Interviewer: The target is a winged helix-turn-helix transcriptional regulator from Paracoccus, possibly just one domain of it: MPDATDRRILRQLLADPELPNAELAERAGVTPASLWRRLDRLREGGVIGGFEARIDWRKLGYEVQVSLRFTLDKTEPRAFDNFIAAARKVPEVTEIQTFLGSVDMRLSVIARDMAHWQQIYRESILTLPHVQDSDALMLVSTIKDVQELPL

The starting design is an 84-residue minibinder: RRMRFYIGDYYFELDKDGKFYFYDPDGNVKRLKSAEEAFDFLLKFLKKQGIEVSDEDIALLRRAAATGKMDLVIMAGMYIYNSN

In silico complex, binder last:
Amino acid sequence: MPDATDRRILRQLLADPELPNAELAERAGVTPASLWRRLDRLREGGVIGGFEARIDWRKLGYEVQVSLRFTLDKTEPRAFDNFIAAARKVPEVTEIQTFLGSVDMRLSVIARDMAHWQQIYRESILTLPHVQDSDALMLVSTIKDVQELPL
Amino acid sequence: RRMRFYIGDYYFELDKDGKFYFYDPDGNVKRLKSAEEAFDFLLKFLKKQGIEVSDEDIALLRRAAATGKMDLVIMAGMYIYNSN
């Protein structure tokens, strides 16, 4: 369980992931030795999962983003497993989420343009198994997309 | 399998029988029977929403309608709506 000092470290790391360890230690109020030990524990425990690049898909030419929501035929015991396996194979699917409630699955899809989205829809989305109902929503904008510790 | 395509507070629905419907926020329903009807409906709808429908937008809708596939026409309408 991360303690208050660990949370200070995580807060500083999230604010500026490229901080040198000496500066991170100073801002978190710990010695460099304590920082190293705590970071090692946080990585070994899986609290720190890694680092990811933030990519603006529109600047790479992906002008279309669609959010798809699905309900599956739950009378099929392998509905979720089969759906997830098929969805994982679609390169343009950037997120796959499962839910408890009226929506079972959600996919995020990026496409270069309308023609490309139509192709993905027909070849890869309509072919997903065990779908009972689906909703398609065009993504207009993402207002907030940050990891922040609400501590 | 049912599919819904959302445009603002409205949506188009492909039902399990392959029939297309338009729903407004008040629950009023209109059946669309062909890609040509969907084209005409979407053009009027977009204009009523205050969207400046360019010649390029009309061409996109017309190309989609030429396929005879209403879901493609609706997708083109979604794109035009959300691009403005």
């Amino acid at each position: 369980m991360p303690d208050a000092t660990d949370r200070r470290i995580l807060r500083q790391l999230l604010a500026d992931p490229e901080l040198p360890n000496a500066e991170l230690a100073e801002r978190a109020g710990v010695t460099p030795a304590s920082l190293w030990r705590r970071l090692d524990r946080l990585r070994e425990g899986g609290v720190i999962g890694g680092f990811e690049a933030r990519i603006d898909w529109r600047k790479l030419g992906y002008e279309v983003q669609v959010s798809l929501r699905f309900t599956l035929d739950k009378t099929e015991p392998r509905a979720f497993d089969n759906f997830i396996a098929a969805a994982r194979k679609v390169p343009e699917v950037t997120e796959i989420q499962t839910f408890l409630g009226s929506v079972d699955m959600r996919l995020s899809v990026i496409a270069r343009d309308m023609a490309h989205w139509q192709q993905i829809y027909r070849e890869s989305i309509l072919t997903l198994p065990h779908v009972q109902d689906s909703d398609a929503l065009m993504l207009v904008s993402t207002i907030k997309d940050v990891q922040e510790l609400p501590l | 399998r049912r599919m819904r395509f959302y445009i603002g507070d409205y949506y188009f629905e492909l039902d399990k029988d392959g029939k297309f419907y338009f729903y407004d926020p008040d629950g009023n329903v209109k059946r669309l029977k062909s890609a040509e009807e969907a084209f005409d409906f979407l053009l009027k709808f977009l204009k009523k929403q205050g969207i400046e429908v360019s010649d390029e937008d009309i061409a996109l809708l017309r190309r989609a309608a030429a396929t005879g596939k209403m879901d493609l026409v609706i997708m083109a309408g979604m794109y035009i709506y959300n691009s403005n």

What does the site look like?

Designer: The target offers a helical stretch bearing Met114, Trp117, Gln118, Tyr121 and Arg122, near a strand running from Gln132 to Met138. All the structures and binding changes here come from computation, not measurement.

Interviewer: The first trial gives the binder Arg4Gln/Lys69Gly/Met75Phe/Ala76Val. Is that an upgrade over the starting design, our baseline?

Designer: The baseline has no reliable placement on the target, so the old residues have no known partners. The prediction is a downgrade. The variant has no reliable placement either, leaving no contacts to explain it.

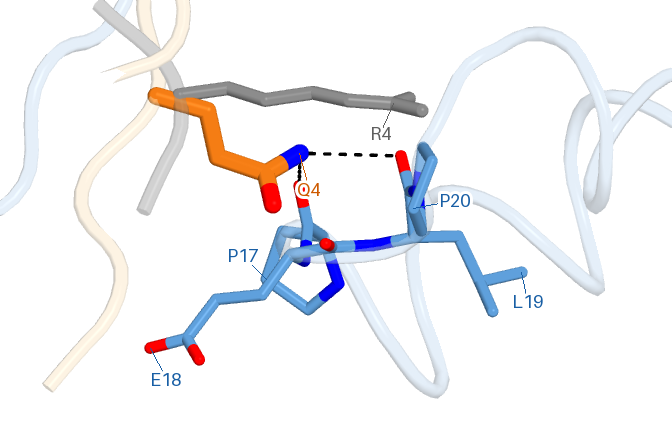
Arg4Gln, with the old binder overlaid on the new pose, near target Pro17, Glu18, Leu19 and Pro20; old side chains are gray, new ones orange and target residues blue. The close-ups each come from a single predicted structure, whose polar contacts are dashed; only those that persist from model to model count as bonds in the text.

Interviewer: Is Tyr6Lys/Met75Phe, in the binder's first strand and third helix, tolerated without loss of affinity?

Designer: No, predicted affinity falls. The strand trades a ring for a charge and the helix gains a ring, but the docking remains uncertain.

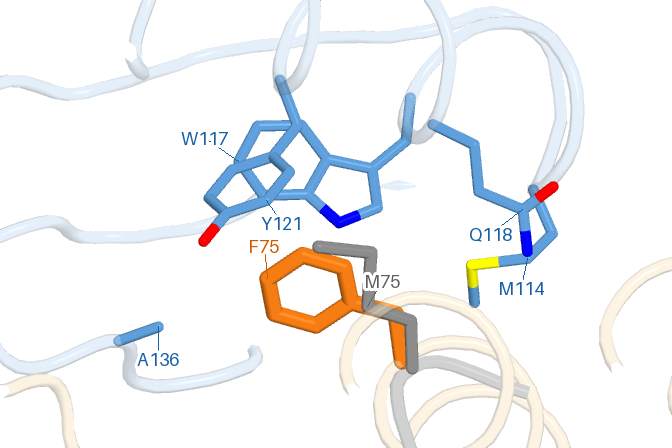
Met75Phe beside target Met114, Trp117, Gln118, Tyr121 and Ala136.

Interviewer: True or false: Arg4Glu/Tyr6Phe, both in that strand, would boost affinity.

Designer: False; computed affinity goes down. One substitution reverses a charge and the other removes a hydroxyl, with no trustworthy complex to show which matters.

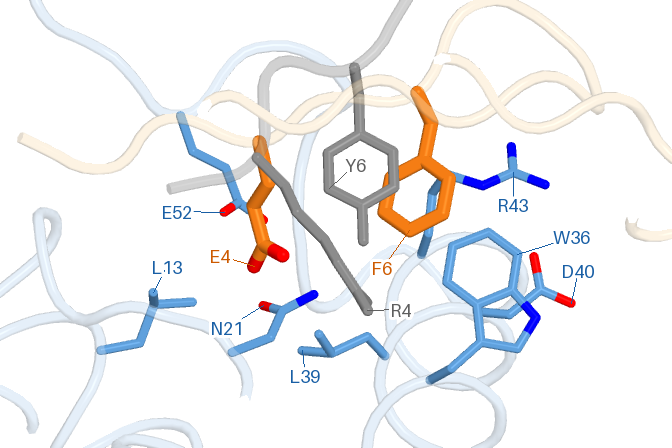
Arg4Glu/Tyr6Phe, overlaid near target Leu13, Asn21, Trp36 and Arg43.

Interviewer: Does Tyr6Gln/Lys69Gln/Met75Arg improve binding, or is it a liability?

Designer: It's a predicted liability. Strand position 6 and helix position 75 both become more polar, but the binder is still unplaced and the cause unclear.

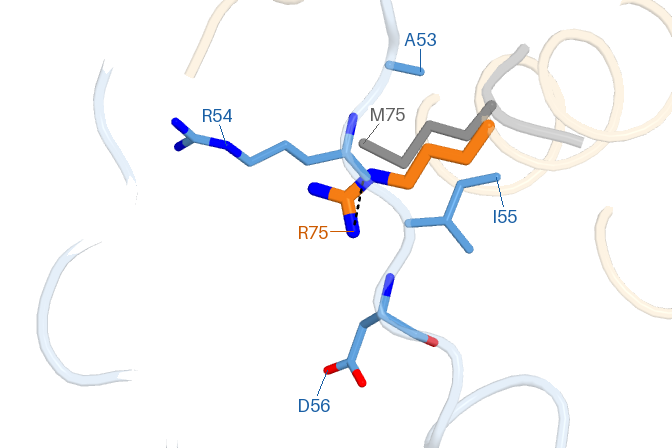
Met75Arg, overlaid near target Ala53, Arg54, Ile55 and Asp56.

Interviewer: Tell me plainly whether Arg1Lys/Arg4Val/Met78Phe helps or harms.

Designer: It harms modelled binding. Valine generally suits strands, and phenylalanine enlarges the third helix's hydrophobic surface, yet no convincing interface appears.

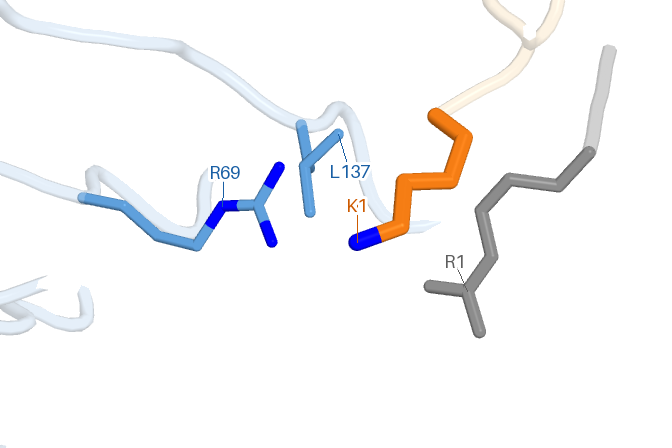
Arg1Lys, overlaid near target Arg69 and Leu137.

Interviewer: Is Arg4Gln/Tyr6Val/Lys16Ser/Ala76Leu an upgrade?

Designer: No, it's a predicted downgrade. It removes positive charge from the first strand and a loop, and adds bulk to the third helix. Again, there are no dependable contacts to interpret.

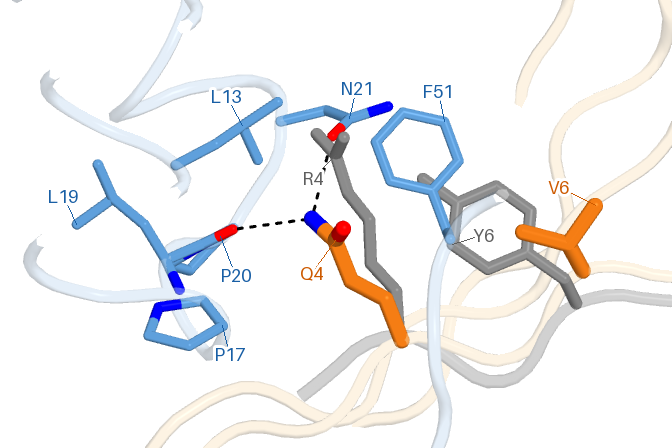
Arg4Gln/Tyr6Val, overlaid near target Leu13, Pro17, Leu19 and Phe51.

Interviewer: Is Tyr6Phe/Leu72Asp tolerated? Neither old residue has an established partner.

Designer: Yes, and predicted affinity improves greatly, making this the new baseline. The binder now has a well-defined position. Phe6 rests against target Asp135 and Leu137 and hydrogen-bonds to Ala136, backbone to backbone, as paired strands do. Asp72 forms a salt bridge with target Arg122, and its backbone hydrogen-bonds to Gln118.

An acid facing that arginine plausibly anchors the helix as leucine could not. Still, Leu72Asp isn't tested alone, and Tyr6Phe's earlier appearance came with Arg4Glu, so the credit stays with the pair.

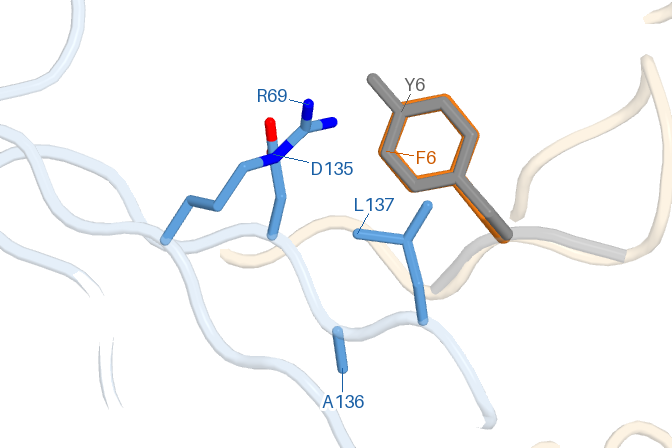
Tyr6Phe beside target Arg69, Asp135, Ala136 and Leu137.

Interviewer: True or false: Phe5Ile/Lys69Glu/Met75Thr would boost affinity.

Designer: Phe5 leans on target Tyr121, Lys69 sits beside the like-charged Arg122, and Met75 lies against Trp117, Gln118 and Tyr121. False; predicted affinity drops sharply.

Ile5 only grazes Ala136, and Thr75 only grazes Met114, Trp117 and Gln118. Glu69 touches Arg122 without a salt bridge. Binder Asp71 loses its packing with Tyr121, though Met3 gains some and Tyr79 reaches Met138. The smaller, branched side chains probably leave the aromatic patch poorly covered.

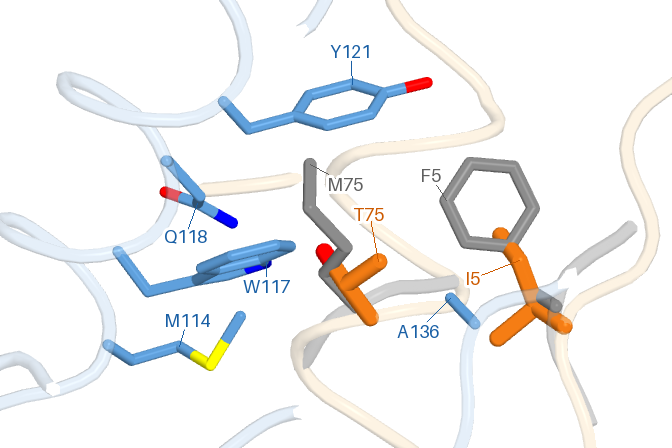
Met75Thr/Phe5Ile beside target Met114, Trp117, Gln118, Tyr121 and Ala136.

Interviewer: Does Arg4Lys/Phe6Met/Asp71Ala/Tyr79Lys improve binding, or is it a liability?

Designer: Arg4 and Phe6 pair with the target strand, where Arg4 also salt-bridges Asp135. Asp71 hydrogen-bonds to target Tyr121 and salt-bridges Arg122, while Tyr79 covers Val64 and Met114. The set is a severe predicted liability, and the docking becomes uncertain. Alanine cannot make the acid's polar bonds, and lysine likely suits that hydrophobic patch poorly, but no single substitution can be blamed.

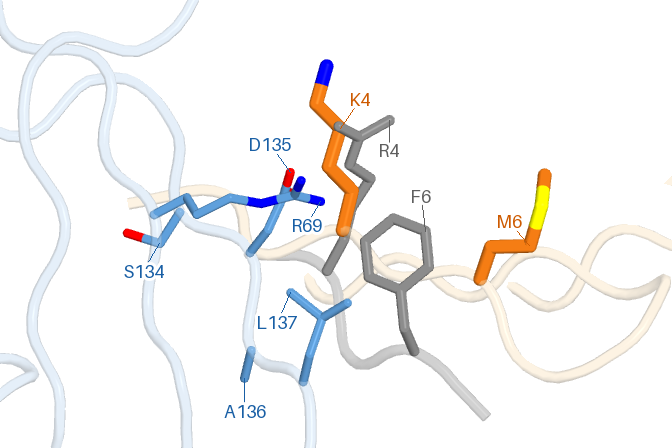
Arg4Lys/Phe6Met, overlaid on the baseline pose beside target Ser134, Asp135, Ala136 and Leu137.

Interviewer: Plainly, does Arg1Glu/Arg4Asp/Asp72Glu/Ala76Glu help or harm?

Designer: Arg1 hydrogen-bonds to the target backbone at Leu126 and Leu128 and touches Val131. Arg4 and Asp72 hold their salt bridges, and Ala76 brushes Met114 and Gln118. It harms computed binding badly, leaving no credible pose. Asp4 would face target Asp135, so repulsion is a reasonable suspect among several.

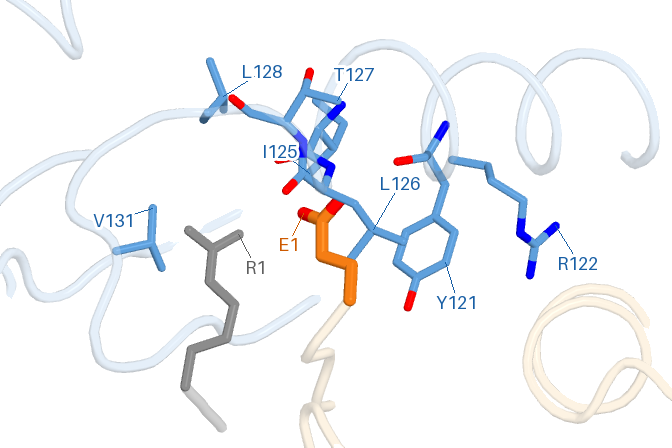
Arg1Glu, overlaid on the baseline pose near target Leu126, Leu128 and Val131.

Interviewer: Is Phe6Asn/Asp72Met an upgrade?

Designer: These are the residues lying against target Leu137 and bridging to Arg122, respectively. No, it's a steep predicted downgrade, and the defined interface disappears. Asparagine offers little hydrophobic surface and methionine no charge, so both interactions probably suffer.

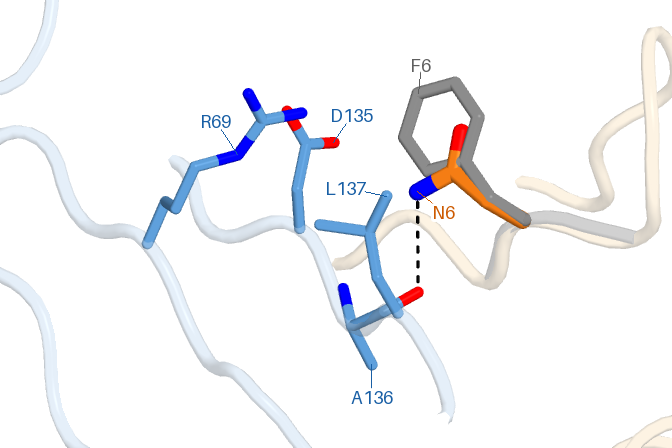
Phe6Asn beside target Arg69, Asp135, Ala136 and Leu137.

Interviewer: Is Arg2Lys/Phe5Met/Lys69Arg/Tyr79Met tolerated?

Designer: Arg2 pairs with the backbone of target Gln132 and Ser134 and salt-bridges Asp133. Phe5 meets Tyr121, Lys69 adjoins Arg122, and Tyr79 meets Val64 and Met114. No, much of the predicted affinity is lost, along with any reliable placement. The swaps look conservative, but flexible methionines may be poor replacements for flat rings, and position 69 stays positive beside an arginine.

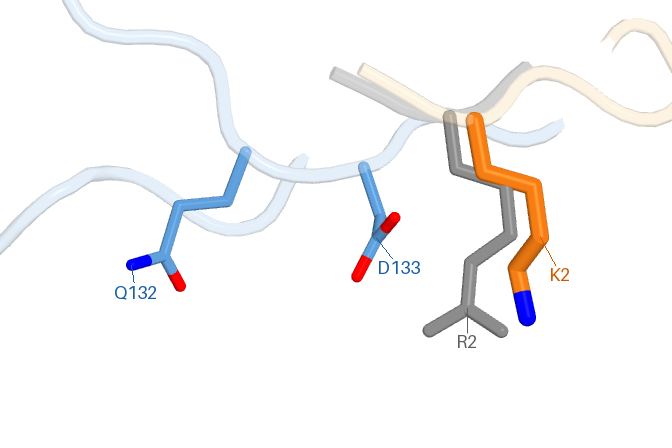
Arg2Lys beside target Gln132 and Asp133.

Interviewer: True or false: Arg4Asn/Phe6Tyr would boost affinity.

Designer: Both old residues pair with the target strand and flank Asp135, which Arg4 salt-bridges. False; modelled affinity goes down, though less drastically. The backbone pairing survives, and Tyr6 keeps phenylalanine's contacts. Asn4 makes a hydrogen bond to Asp135 in place of the salt bridge. Losing that charge attraction is the visible explanation, although the added hydroxyl could contribute.

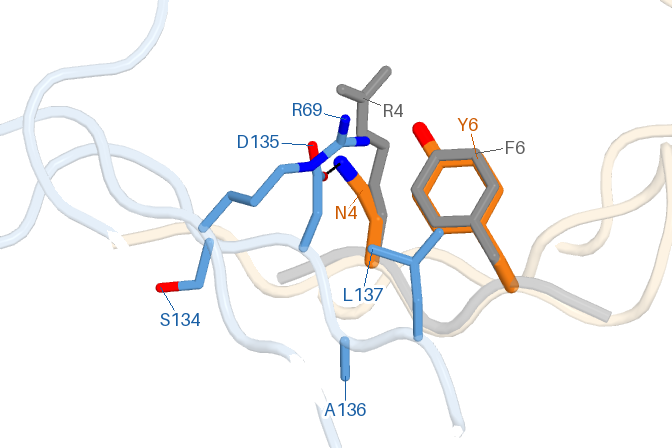
Arg4Asn/Phe6Tyr beside target Ser134, Asp135, Ala136 and Leu137.

Interviewer: Does Arg1Tyr/Asp71Trp improve binding, or is it a liability?

Designer: Arg1 bonds to the target loop at Leu126 and Leu128, and Asp71 engages Tyr121 and Arg122. It's a major predicted liability, with no settled complex. Tryptophan may crowd the space where the small acid fits, but the tyrosine's share is unknown.

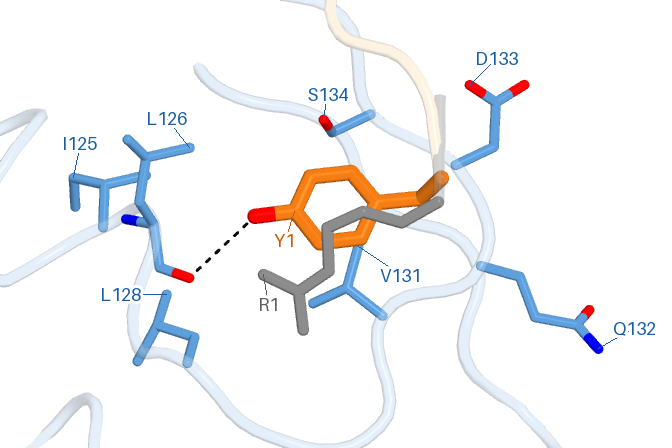
Arg1Tyr near target Leu126, Leu128, Val131 and Asp133.

Interviewer: Tell me plainly whether Phe5Met/Phe6Gly helps or harms.

Designer: Phe5 contacts target Tyr121, and Phe6 contacts Asp135 and Leu137. It does great harm to predicted binding, and the binder's position becomes doubtful. Both rings go, and glycine tends to destabilize strands, which could undermine the backbone pairing too.

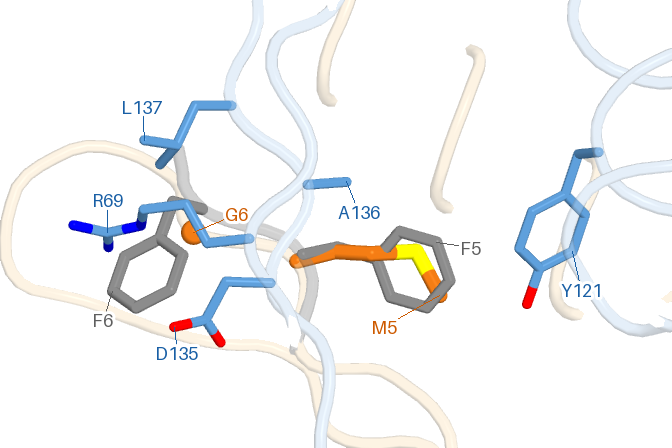
Phe5Met/Phe6Gly beside target Tyr121, Asp135, Ala136 and Leu137.

Interviewer: Is Arg1Ser/Arg31Glu/Lys69Trp an upgrade?

Designer: Arg1 holds the target loop, Arg31 in the binder's fourth strand has no lasting target contact, and Lys69 is close to target Arg122. Yes, it's a predicted upgrade, and all three carry forward.

Trp69 lies against Arg122, plausibly replacing repulsion with a favorable meeting of ring and cation. Ser1 hydrogen-bonds through its backbone to Asp133 and Ser134, while Glu31 stays off the interface. Binder Met3 gains contact with target Leu68, Tyr121 and Asp135, but Arg2 loses its Asp133 salt bridge and Gln132 pairing. The substitutions' separate contributions are unresolved.

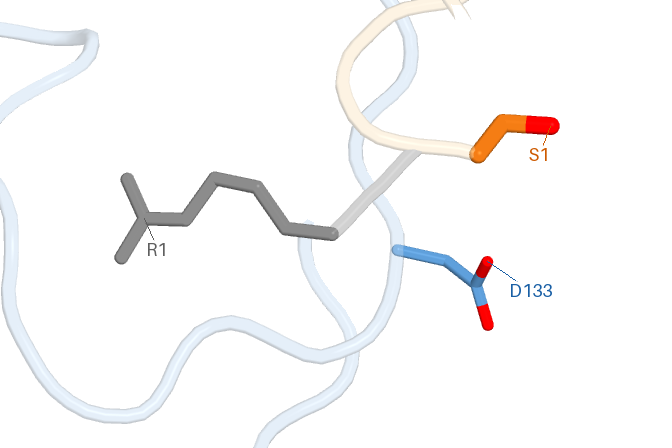
Arg1Ser, with the old binder overlaid on the new pose, beside target Asp133.

Interviewer: Is Ser1Glu/Phe5Tyr/Leu14Ile tolerated?

Designer: Ser1 bonds to target Asp133 and Ser134. Phe5 rests on Tyr121, which Leu14, in the binder's second strand, only skims. No, computed affinity falls steeply, and the pose is no longer dependable. Glu1 could repel Asp133, or the added hydroxyl at position 5 could fit poorly. Both changes come bundled, so these remain guesses.

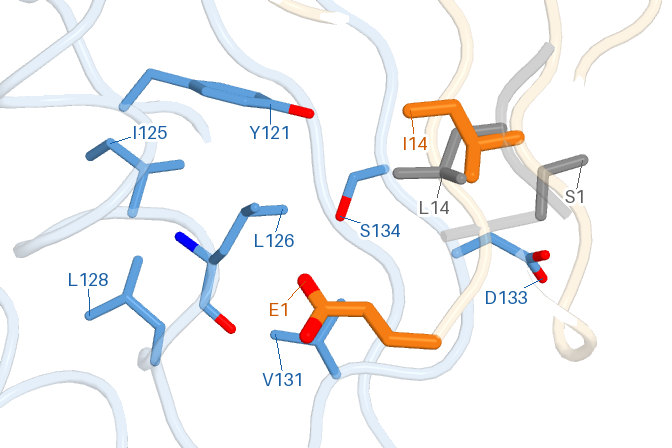
Ser1Glu/Leu14Ile, overlaid on the baseline pose near target Tyr121, Val131, Asp133 and Ser134.

Interviewer: True or false: Leu14Lys/Lys33His/Asp40Glu/Met75Phe would boost affinity.

Designer: Leu14 skims target Tyr121, while Lys33 in a loop and Asp40 in the first helix have no lasting target contacts. Met75 lies against Trp117, Gln118 and Tyr121. True, predicted affinity goes up, and this becomes the baseline.

Phe75 keeps Trp117 and Tyr121, gives up Gln118, and reaches Ala136 and Met138, spanning the target's helix and strand. Lys14, His33 and Glu40 make no persistent target contact. Ser1 trades its hydrogen bonds for contact with Val131 and Gln132, Arg2 pairs with Gln132 again, and Met3 leaves Leu68.

Better filling by the ring is a plausible explanation, though it isn't isolated. Met75Phe also features in two early variants predicted to bind worse, so any benefit may depend on an interface already being in place.

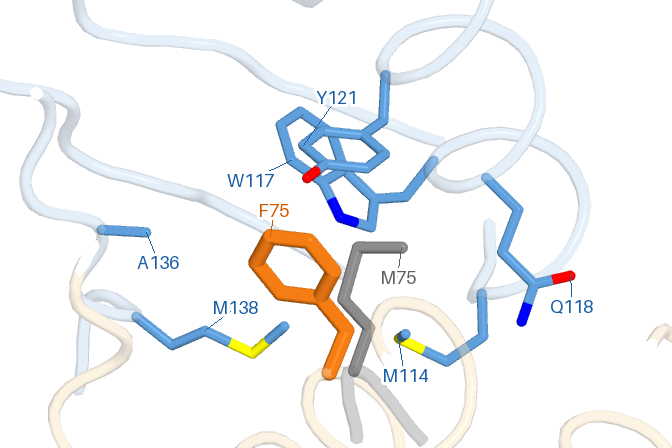
Met75Phe beside target Met114, Trp117, Gln118, Tyr121, Ala136 and Met138.

Interviewer: Which design comes out best overall?

Designer: That last one, with a confidently modelled interface and far better predicted binding than the start. It carries Arg1Ser/Tyr6Phe/Leu14Lys/Arg31Glu/Lys33His/Asp40Glu/Lys69Trp/Leu72Asp/Met75Phe.

Its sequence is: SRMRFFIGDYYFEKDKDGKFYFYDPDGNVKELHSAEEAFEFLLKFLKKQGIEVSDEDIALLRRAAATGWMDDVIFAGMYIYNSN

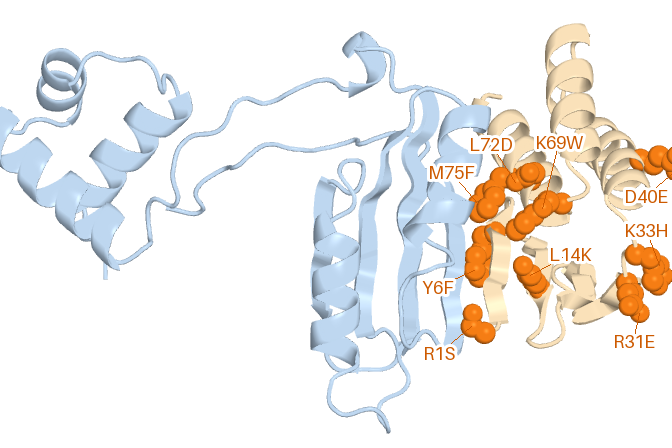
The whole final complex, with the target pale blue, the binder pale orange and side chains that differ from the start as orange spheres.

Interviewer: So what does this target want from a binder?

Designer: The predictions favor a strand that pairs with target Gln132 through Ala136. Binder Arg2 and Arg4 complement Asp133 and Asp135, and Phe6 covers Leu137. Phenylalanine is also favored at position 5, since every variant replacing it fares much worse, though always alongside other changes.

They also favor a helix with two kinds of side chain. Small acids at binder positions 71 and 72 engage target Tyr121 and Arg122 respectively, with Trp69 in the adjoining loop against Arg122 and Leu126. Large hydrophobic residues do the rest: Phe75 among Trp117, Tyr121, Ala136 and Met138, Met78 on Leu137 and Met138, and Tyr79 on Val64, Met114 and Met138. Binder Leu60 adds contact with Met114, and Asn82 hydrogen-bonds to the Met138 backbone.

The predictions argue against acids at positions 1 and 4, losing the rings at 5, 6 and 79, shrinking 75, or removing the charge at 71 or 72. Every trial combines substitutions, so the overall pattern is better supported than any single preference.